Side-chain changes in a minibinder for an ABM domain-containing protein

The target was an ABM domain-containing protein from Burkholderiaceae.

Target sequence: MSERAVVDENGYLCFCEAYEEPPGVWRAFVRFERKSDHAAMKAHIPGMTHKIEDKFATHHEAMGAAKAYARYKASQDETGL

Starting binder sequence: SEMRRRLEEYLEEALELLRRKLPPEEYEKARRRAEQAAREVLREYKGTAAEPYFYSKAYRYVRKMLEEGGLLTEEELEEIEAEVRRVQ

The two are predicted to dock like this:
Amino acid sequence: MSERAVVDENGYLCFCEAYEEPPGVWRAFVRFERKSDHAAMKAHIPGMTHKIEDKFATHHEAMGAAKAYARYKASQDETGL
Amino acid sequence: SEMRRRLEEYLEEALELLRRKLPPEEYEKARRRAEQAAREVLREYKGTAAEPYFYSKAYRYVRKMLEEGGLLTEEELEEIEAEVRRVQ
Repeated sequence: MSERAVVDENGYLCFCEAYEEPPGVWRAFVRFERKSDHAAMKAHIPGMTHKIEDKFATHHEAMGAAKAYARYKASQDETGL
Repeated sequence: SEMRRRLEEYLEEALELLRRKLPPEEYEKARRRAEQAAREVLREYKGTAAEPYFYSKAYRYVRKMLEEGGLLTEEELEEIEAEVRRVQ
């Protein structure tokens, strides 16, 4: 089951993704973008991608971790933006 | 919405320039590509928290397509963007 996830937290859009690499091992990533940059219709939207250090056995676990990570980092304004 | 209005105005101005520069067949092809690019962004984010912002993303994809396709120059794109801002 594949699902695209976007978390809306603390003025950020957080694009959560999971990839299988190597086979049997899932990695999780979150790209942060500011909602205000989108509202301004900027030609370039600054973004910051975080790689979650943990490895996961399933896509579901990786996506769950990405969403939790996104909410925490965005809520603490620790996105790097 | 404001972002939708800005995308629509941007497309209108850009397509008007293209209509003057291109033969009718090439103009229609460019118009379809621009509209298709916008629809692809909508499909990707439909039903997500990003949906209210997809006009901003569609604007960026259309701009990139016009510039990299050699259809409009960076200078022409900047003039269109300035015109759309003035109407706001």

All structures and effects on binding described here were predicted by computation rather than measured.

The mutation Y55P, in helix 3 of the binder, was predicted to strengthen binding. The starting design could not be placed reliably on the target, whereas the mutant took up a defined position, with Pro55 just grazing the target's Met41. So slight a contact hardly explains the gain. Proline restricts the backbone and may have shaped this part of the helix to suit the target. The mutant became the working design.

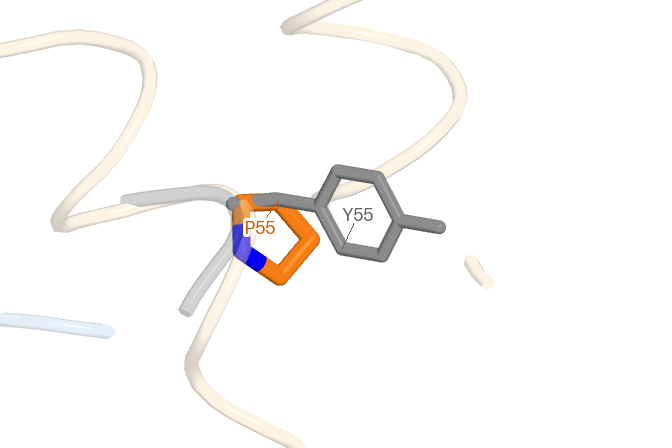
Y55P is shown with the old side chain in gray and the new one in orange; target residues, blue in the close-ups, are too distant to be drawn here. These views use one predicted model apiece and draw its polar contacts as dashes; a bond that most other predictions lack is treated as absent in the text.

In helix 1, L7I was predicted to weaken binding greatly. The binder's Leu7 had only brushed the target's Met41, yet the mutant had no dependable binding position. Isoleucine is the same size as leucine but branches closer to the backbone, so it may have disturbed the binder's own helical packing. Leu7 was retained.

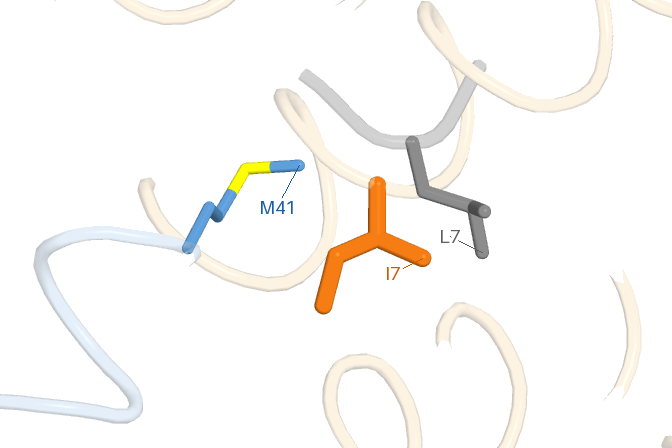
The binder's L7I mutation is shown with target Met41.

A large predicted loss of binding followed from M3E, also in helix 1. The binder's Met3 had rested against Ala39 and Met41 of the target, and with glutamate there was no well-defined complex. Both target side chains are nonpolar, which probably made them poor partners for a charged group that prefers to stay hydrated. The mutation was set aside.

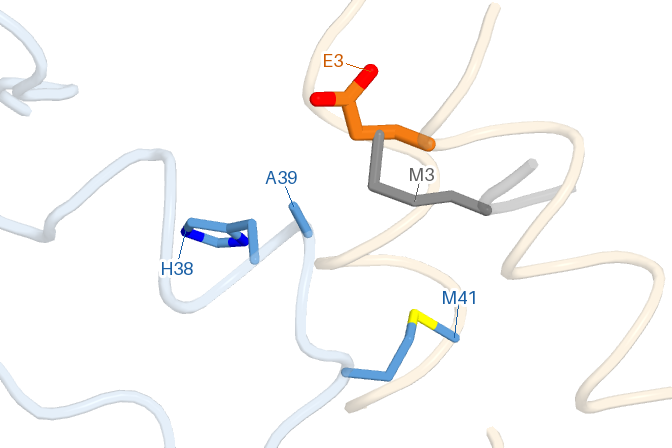
M3E is shown with target His38, Ala39 and Met41.

The mutation A49L, in the loop between binder helices 2 and 3, was predicted to weaken binding sharply. Ala49 had lain against Val6 on a target strand, but the leucine mutant could not be positioned with confidence. A larger hydrophobic group helps only where there is room for it, and this spot may have accommodated little more than a methyl group. Alanine stayed.

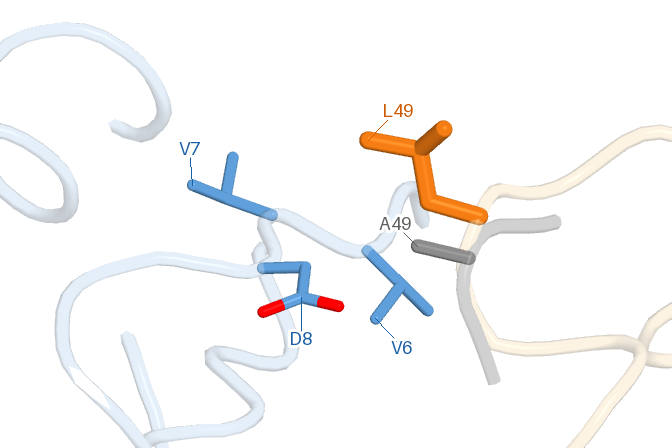
A49L is shown beside target Val6, Val7 and Asp8.

Replacing the helix 3 proline, in P55T, was predicted to make binding much weaker. Pro55 had made only glancing contact with the target's Met41, but threonine, like the original tyrosine, left the binder without a settled position. Simply removing a bulky ring therefore seemed insufficient, and proline's constraint on the backbone was the likelier source of its benefit. The working design kept Pro55.

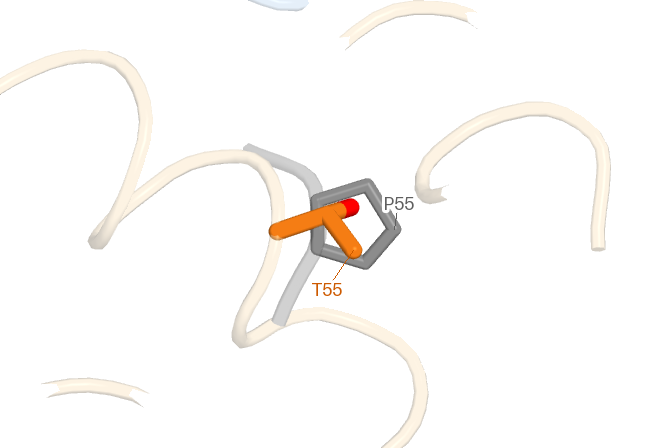
P55T is shown with no target residue near enough to be drawn.

The loop mutation T48W was predicted to weaken binding severely. The binder's Thr48 had sat against the target's Val6, and no reliable arrangement emerged with tryptophan. Its large double ring may have crowded the place where the loop met the target strand. Threonine was kept.

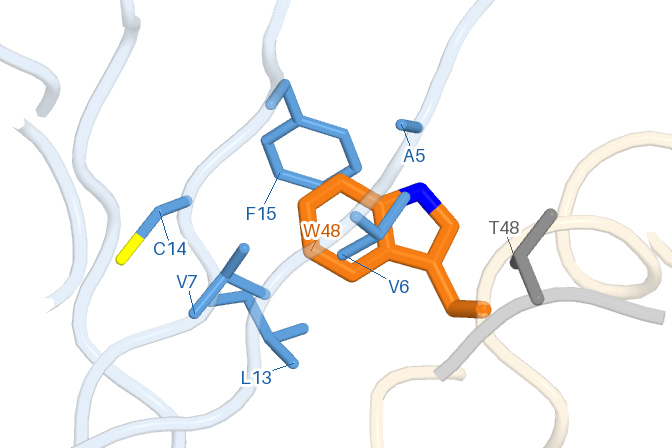
The T48W mutant is superimposed on the earlier design's position, with nearby target residues including Val6, Leu13 and Phe15.

For Y45Q, in helix 2, predicted binding was far weaker. The binder's Tyr45 had leaned on the target's Phe15, whereas the mutant's placement was uncertain. Glutamine can form hydrogen bonds as tyrosine does, but it lacks the broad aromatic surface that probably suited the phenylalanine. The mutation was not carried forward.

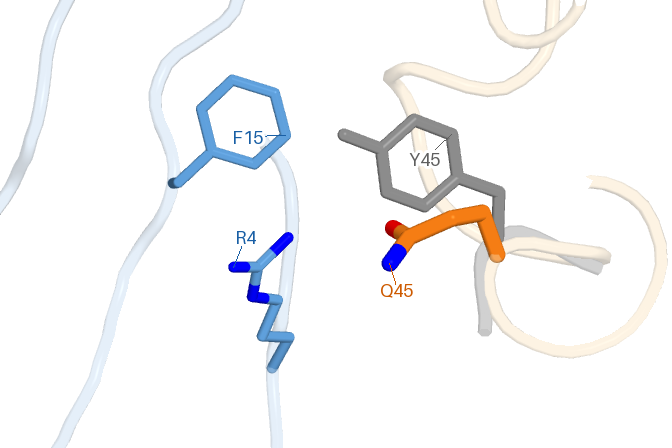
The Y45Q mutant is overlaid on the earlier design's position, beside target Arg4 and Phe15.

In helix 3, R63I was predicted to weaken binding greatly. The binder's Arg63 had contacted Ala43 in a target loop, and the isoleucine mutant gave no trustworthy complex. That contact alone does not explain the loss, since isoleucine could also pair with alanine. Arginine's reach or its tolerance of water may have mattered, and it was retained.

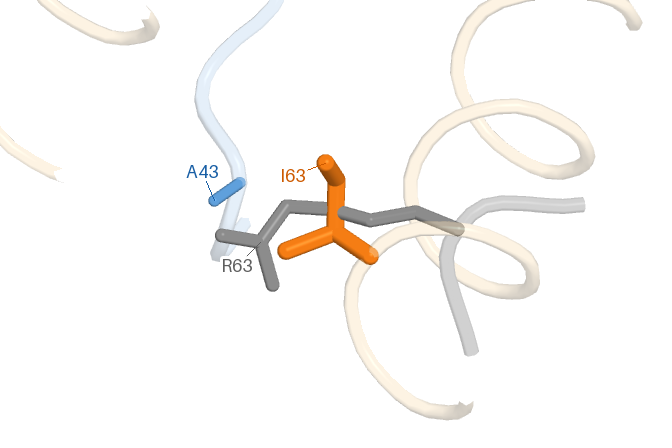
R63I is shown with target Ala43.

The helix 3 mutation S56A was predicted to weaken binding. The binder's Ser56 had nestled against the target's His38 and formed a hydrogen bond with it, while the mutant lacked a clear binding position. Alanine is serine without the hydroxyl group, so the lost hydrogen bond was a plausible cause. Serine stayed in the working design.

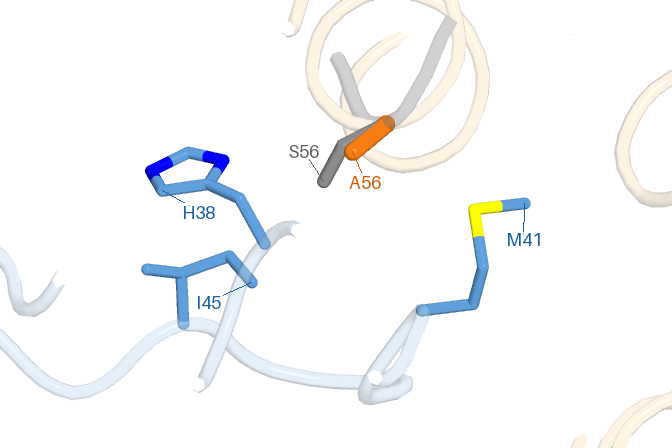
S56A is shown with target His38, Met41 and Ile45.

One turn farther along that helix, R60Q was predicted to strengthen binding. The binder's Arg60 had touched both Ala43 and Ile45 of the target, and Gln60 kept only the contact with Ile45. Elsewhere, however, the binder's Lys57 gained a salt bridge to target Glu33 and came to lie against target His38. The shorter, neutral glutamine may have let the helix seat better, or eased repulsion near the lysine. A mutation can thus give up a local contact and still improve the interface as a whole. R60Q joined Y55P in the working design.

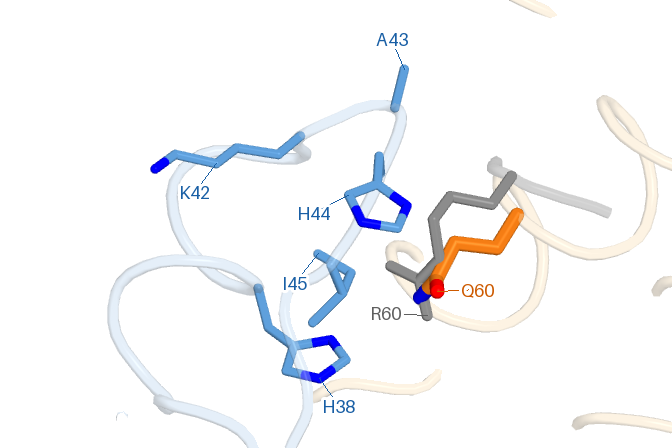
R60Q is shown among target residues including His38, Ala43 and Ile45.

In helix 1, M3F was predicted to weaken binding sharply. The binder's Met3 had still lain against target Ala39 and Met41, but phenylalanine left the complex poorly defined. Taken with M3E, this suggested that being nonpolar was not enough, and that the site favored a slender, flexible chain over a rigid ring. Met3 was kept.

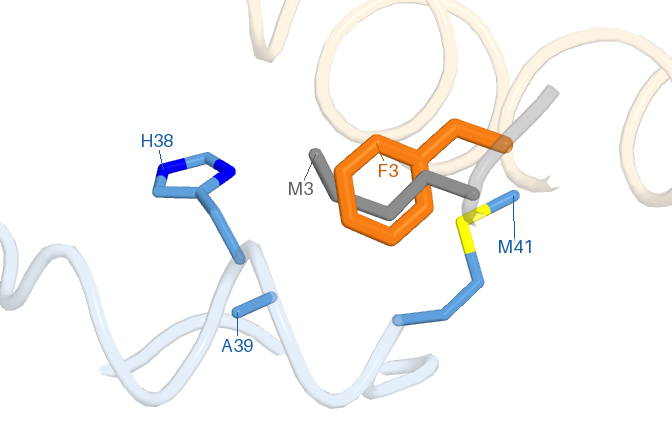
M3F is shown with target His38, Ala39 and Met41.

Weaker binding was predicted for S56T. The binder's Ser56 had touched and hydrogen-bonded to target His38; Thr56 bonded to that residue's backbone and touched target Met41 and Ile45 as well as His38. The wider contact brought no benefit, perhaps because the added methyl group altered the hydrogen bond's geometry or suited the helix less well. The mutation was dropped.

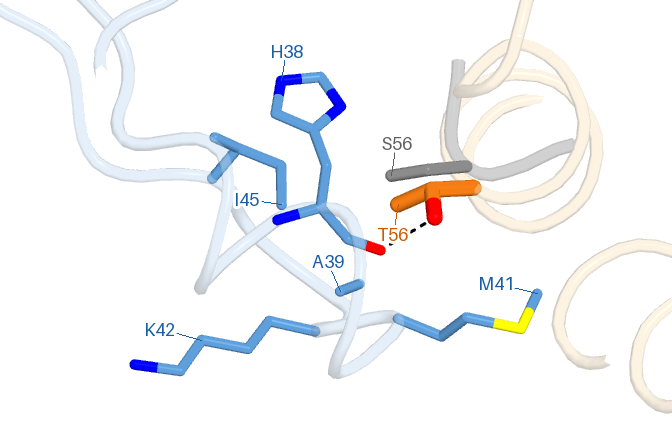
S56T is shown among target residues including His38, Met41 and Ile45.

The mutation E81Y, in helix 4, was predicted to strengthen binding. The binder's Glu81 had scarcely reached target Ala43. Tyr81 lay against Lys42 and Ala43 in that target loop and formed a hydrogen bond to the backbone of its Met41. Tyrosine probably suited the loop because its ring could cover nonpolar atoms while its hydroxyl met an exposed peptide group. Contacts also appeared elsewhere: binder Tyr45 met target Val6, binder Ala49 met target Asp8, and binder Gln60 hydrogen-bonded to the backbone of target Lys42. E81Y was added to the working design.

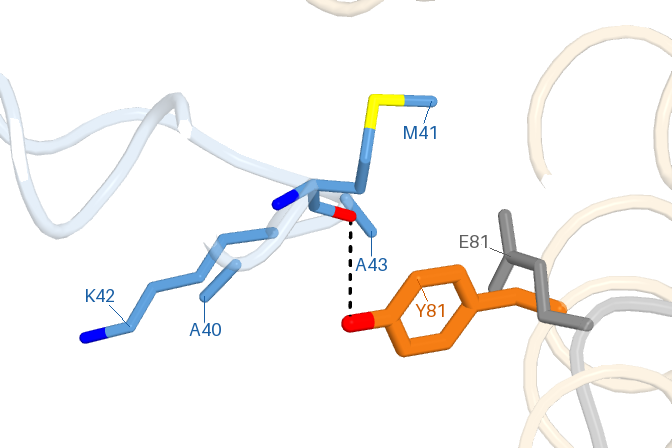
E81Y is shown beside target Ala40, Met41, Lys42 and Ala43.

In the binder's loop, T48Y was predicted to make binding far weaker. Thr48 had again been in contact with target Val6, and the mutant could not be placed reliably. Tyrosine and tryptophan had both fared badly here, consistent with too little room for an aromatic ring or a need for threonine in shaping the loop. Thr48 remained.

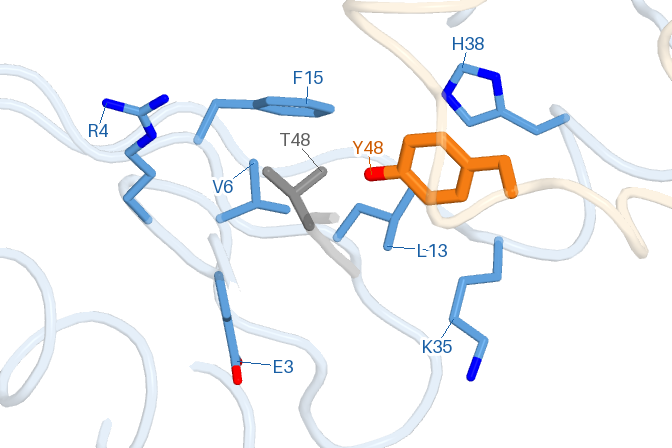
The T48Y mutant is superimposed on the earlier design's position, with target residues including Arg4, Val6, Leu13 and Phe15.

The mutation S56Y was predicted to weaken binding severely. Serine had provided a close, hydrogen-bonded contact with target His38, whereas tyrosine gave no settled complex. Although tyrosine also carries a hydroxyl, it holds it much farther from the backbone. Together, the alanine, threonine and tyrosine mutants suggested that this position needed both a hydroxyl and very little bulk. Ser56 was retained.

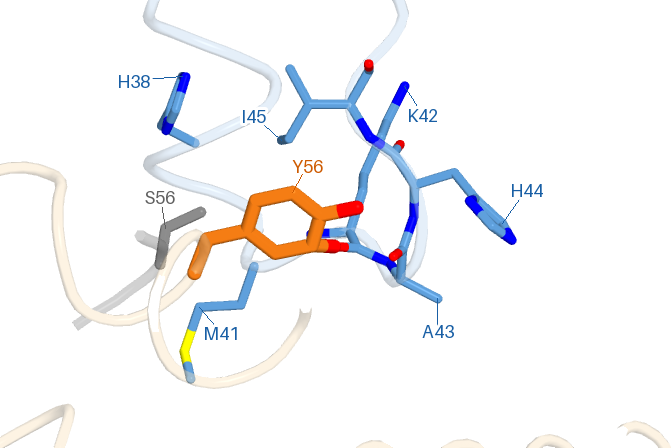
S56Y is shown among target residues including His38, Met41, Ala43 and Ile45.

For F54S, in helix 3, the prediction was stronger binding. Neither Phe54 nor Ser54 of the binder made a consistent contact with the target, so the contacts do not explain the gain. An indirect effect on the shape of the helix next to Pro55 was possible. F54S was carried into the working design.

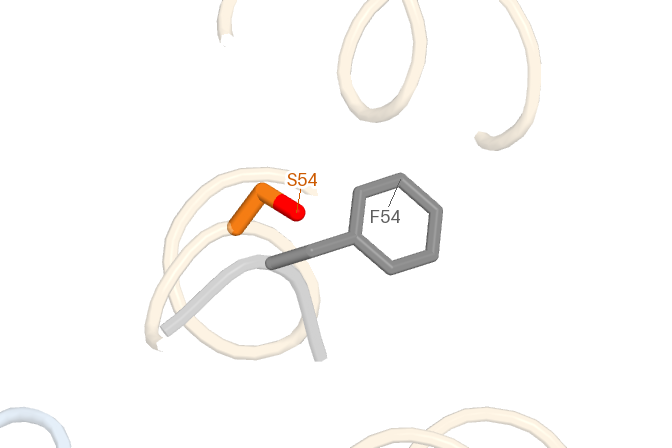
F54S is shown with no target residue close enough to appear.

In the same helix, K57W was predicted to weaken binding greatly. Like the binder's Lys57, Trp57 lay against target Phe15 and His38, but it could not form the salt bridge to target Glu33. The salt bridge from binder Glu44 to target Arg4 also disappeared, as did the contact of binder Tyr45 with target Phe15. Binder Arg6 moved its hydrogen bond from the backbone of target Ala40 to that of Ala39, and binder Met3 gained contact with target His38. The bulky, uncharged ring apparently both removed a charge pair and shifted the wider interface. Lysine was kept.

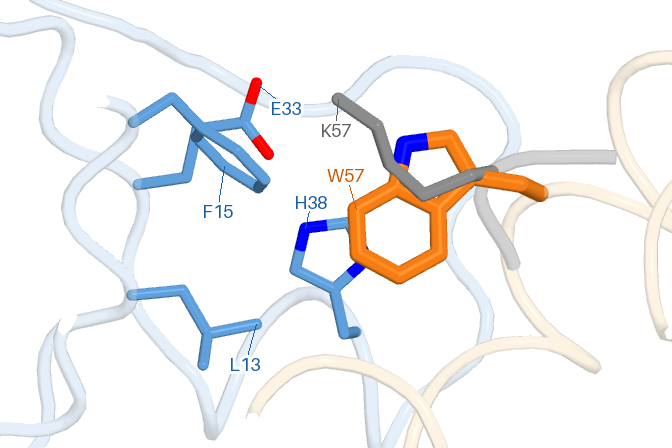
K57W is shown with target Leu13, Phe15, Glu33 and His38.

The helix 2 mutation E44P brought a large predicted loss of binding. The binder's Glu44 had lain alongside target Arg4 and formed a salt bridge with it, while the mutant had no dependable position. Proline removes both the negative charge and a backbone hydrogen-bond donor, so the lost pairing, a distorted helix or both could have been responsible. The mutation was set aside.

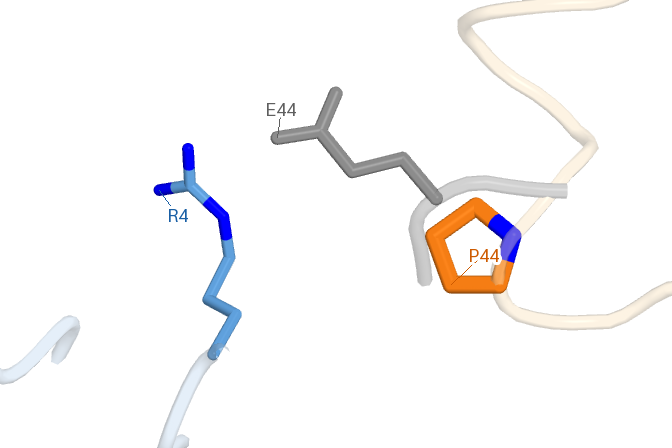
The E44P mutant is overlaid on the earlier design's position, beside target Arg4.

The best design in the series was F54S+Y55P+R60Q+E81Y. It was predicted to bind far more strongly than the starting design, and its interface was modelled with confidence.

Final binder sequence: SEMRRRLEEYLEEALELLRRKLPPEEYEKARRRAEQAAREVLREYKGTAAEPYSPSKAYQYVRKMLEEGGLLTEEELEEIYAEVRRVQ

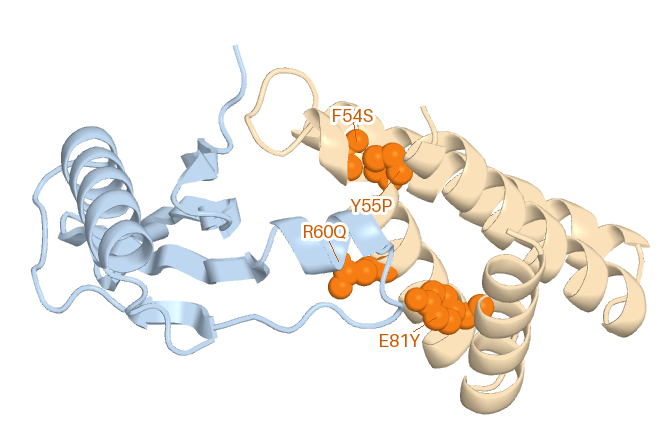
The whole final complex is shown with the target in pale blue, the binder in pale orange and the side chains that differ from the start as orange spheres.

The predictions favored a binder that engaged both the target's strands and its stretch from His38 to Ile45. On binder helix 3, they favored a small hydroxyl-bearing Ser56 against target His38, a positive Lys57 paired with target Glu33, and a neutral Gln60 against target Ile45. Toward the strands, binder Glu44 supplied a negative charge for target Arg4, binder Tyr45 an aromatic surface for target Phe15, and the binder's compact Thr48 and Ala49 a fit to target Val6. Around the target's Met41 loop, the preferred binder residues were a flexible, nonpolar Met3 and a Tyr81 that offered both a ring and a hydrogen bond. Binder Arg6, Tyr10, Ala50, Tyr53, Tyr59 and Arg85 also met the target but were never varied, so their importance was untested.

The predictions also favored Leu7, Ser54, Pro55 and Arg63 in the binder over the alternatives tried, although direct contacts explained little of that preference. They argued against adding bulk at binder positions 48, 49 and 56, placing a negative charge or a ring at position 3, removing the ring at 45 or the hydroxyl at 56, and giving up the charge pairs at 44 and 57.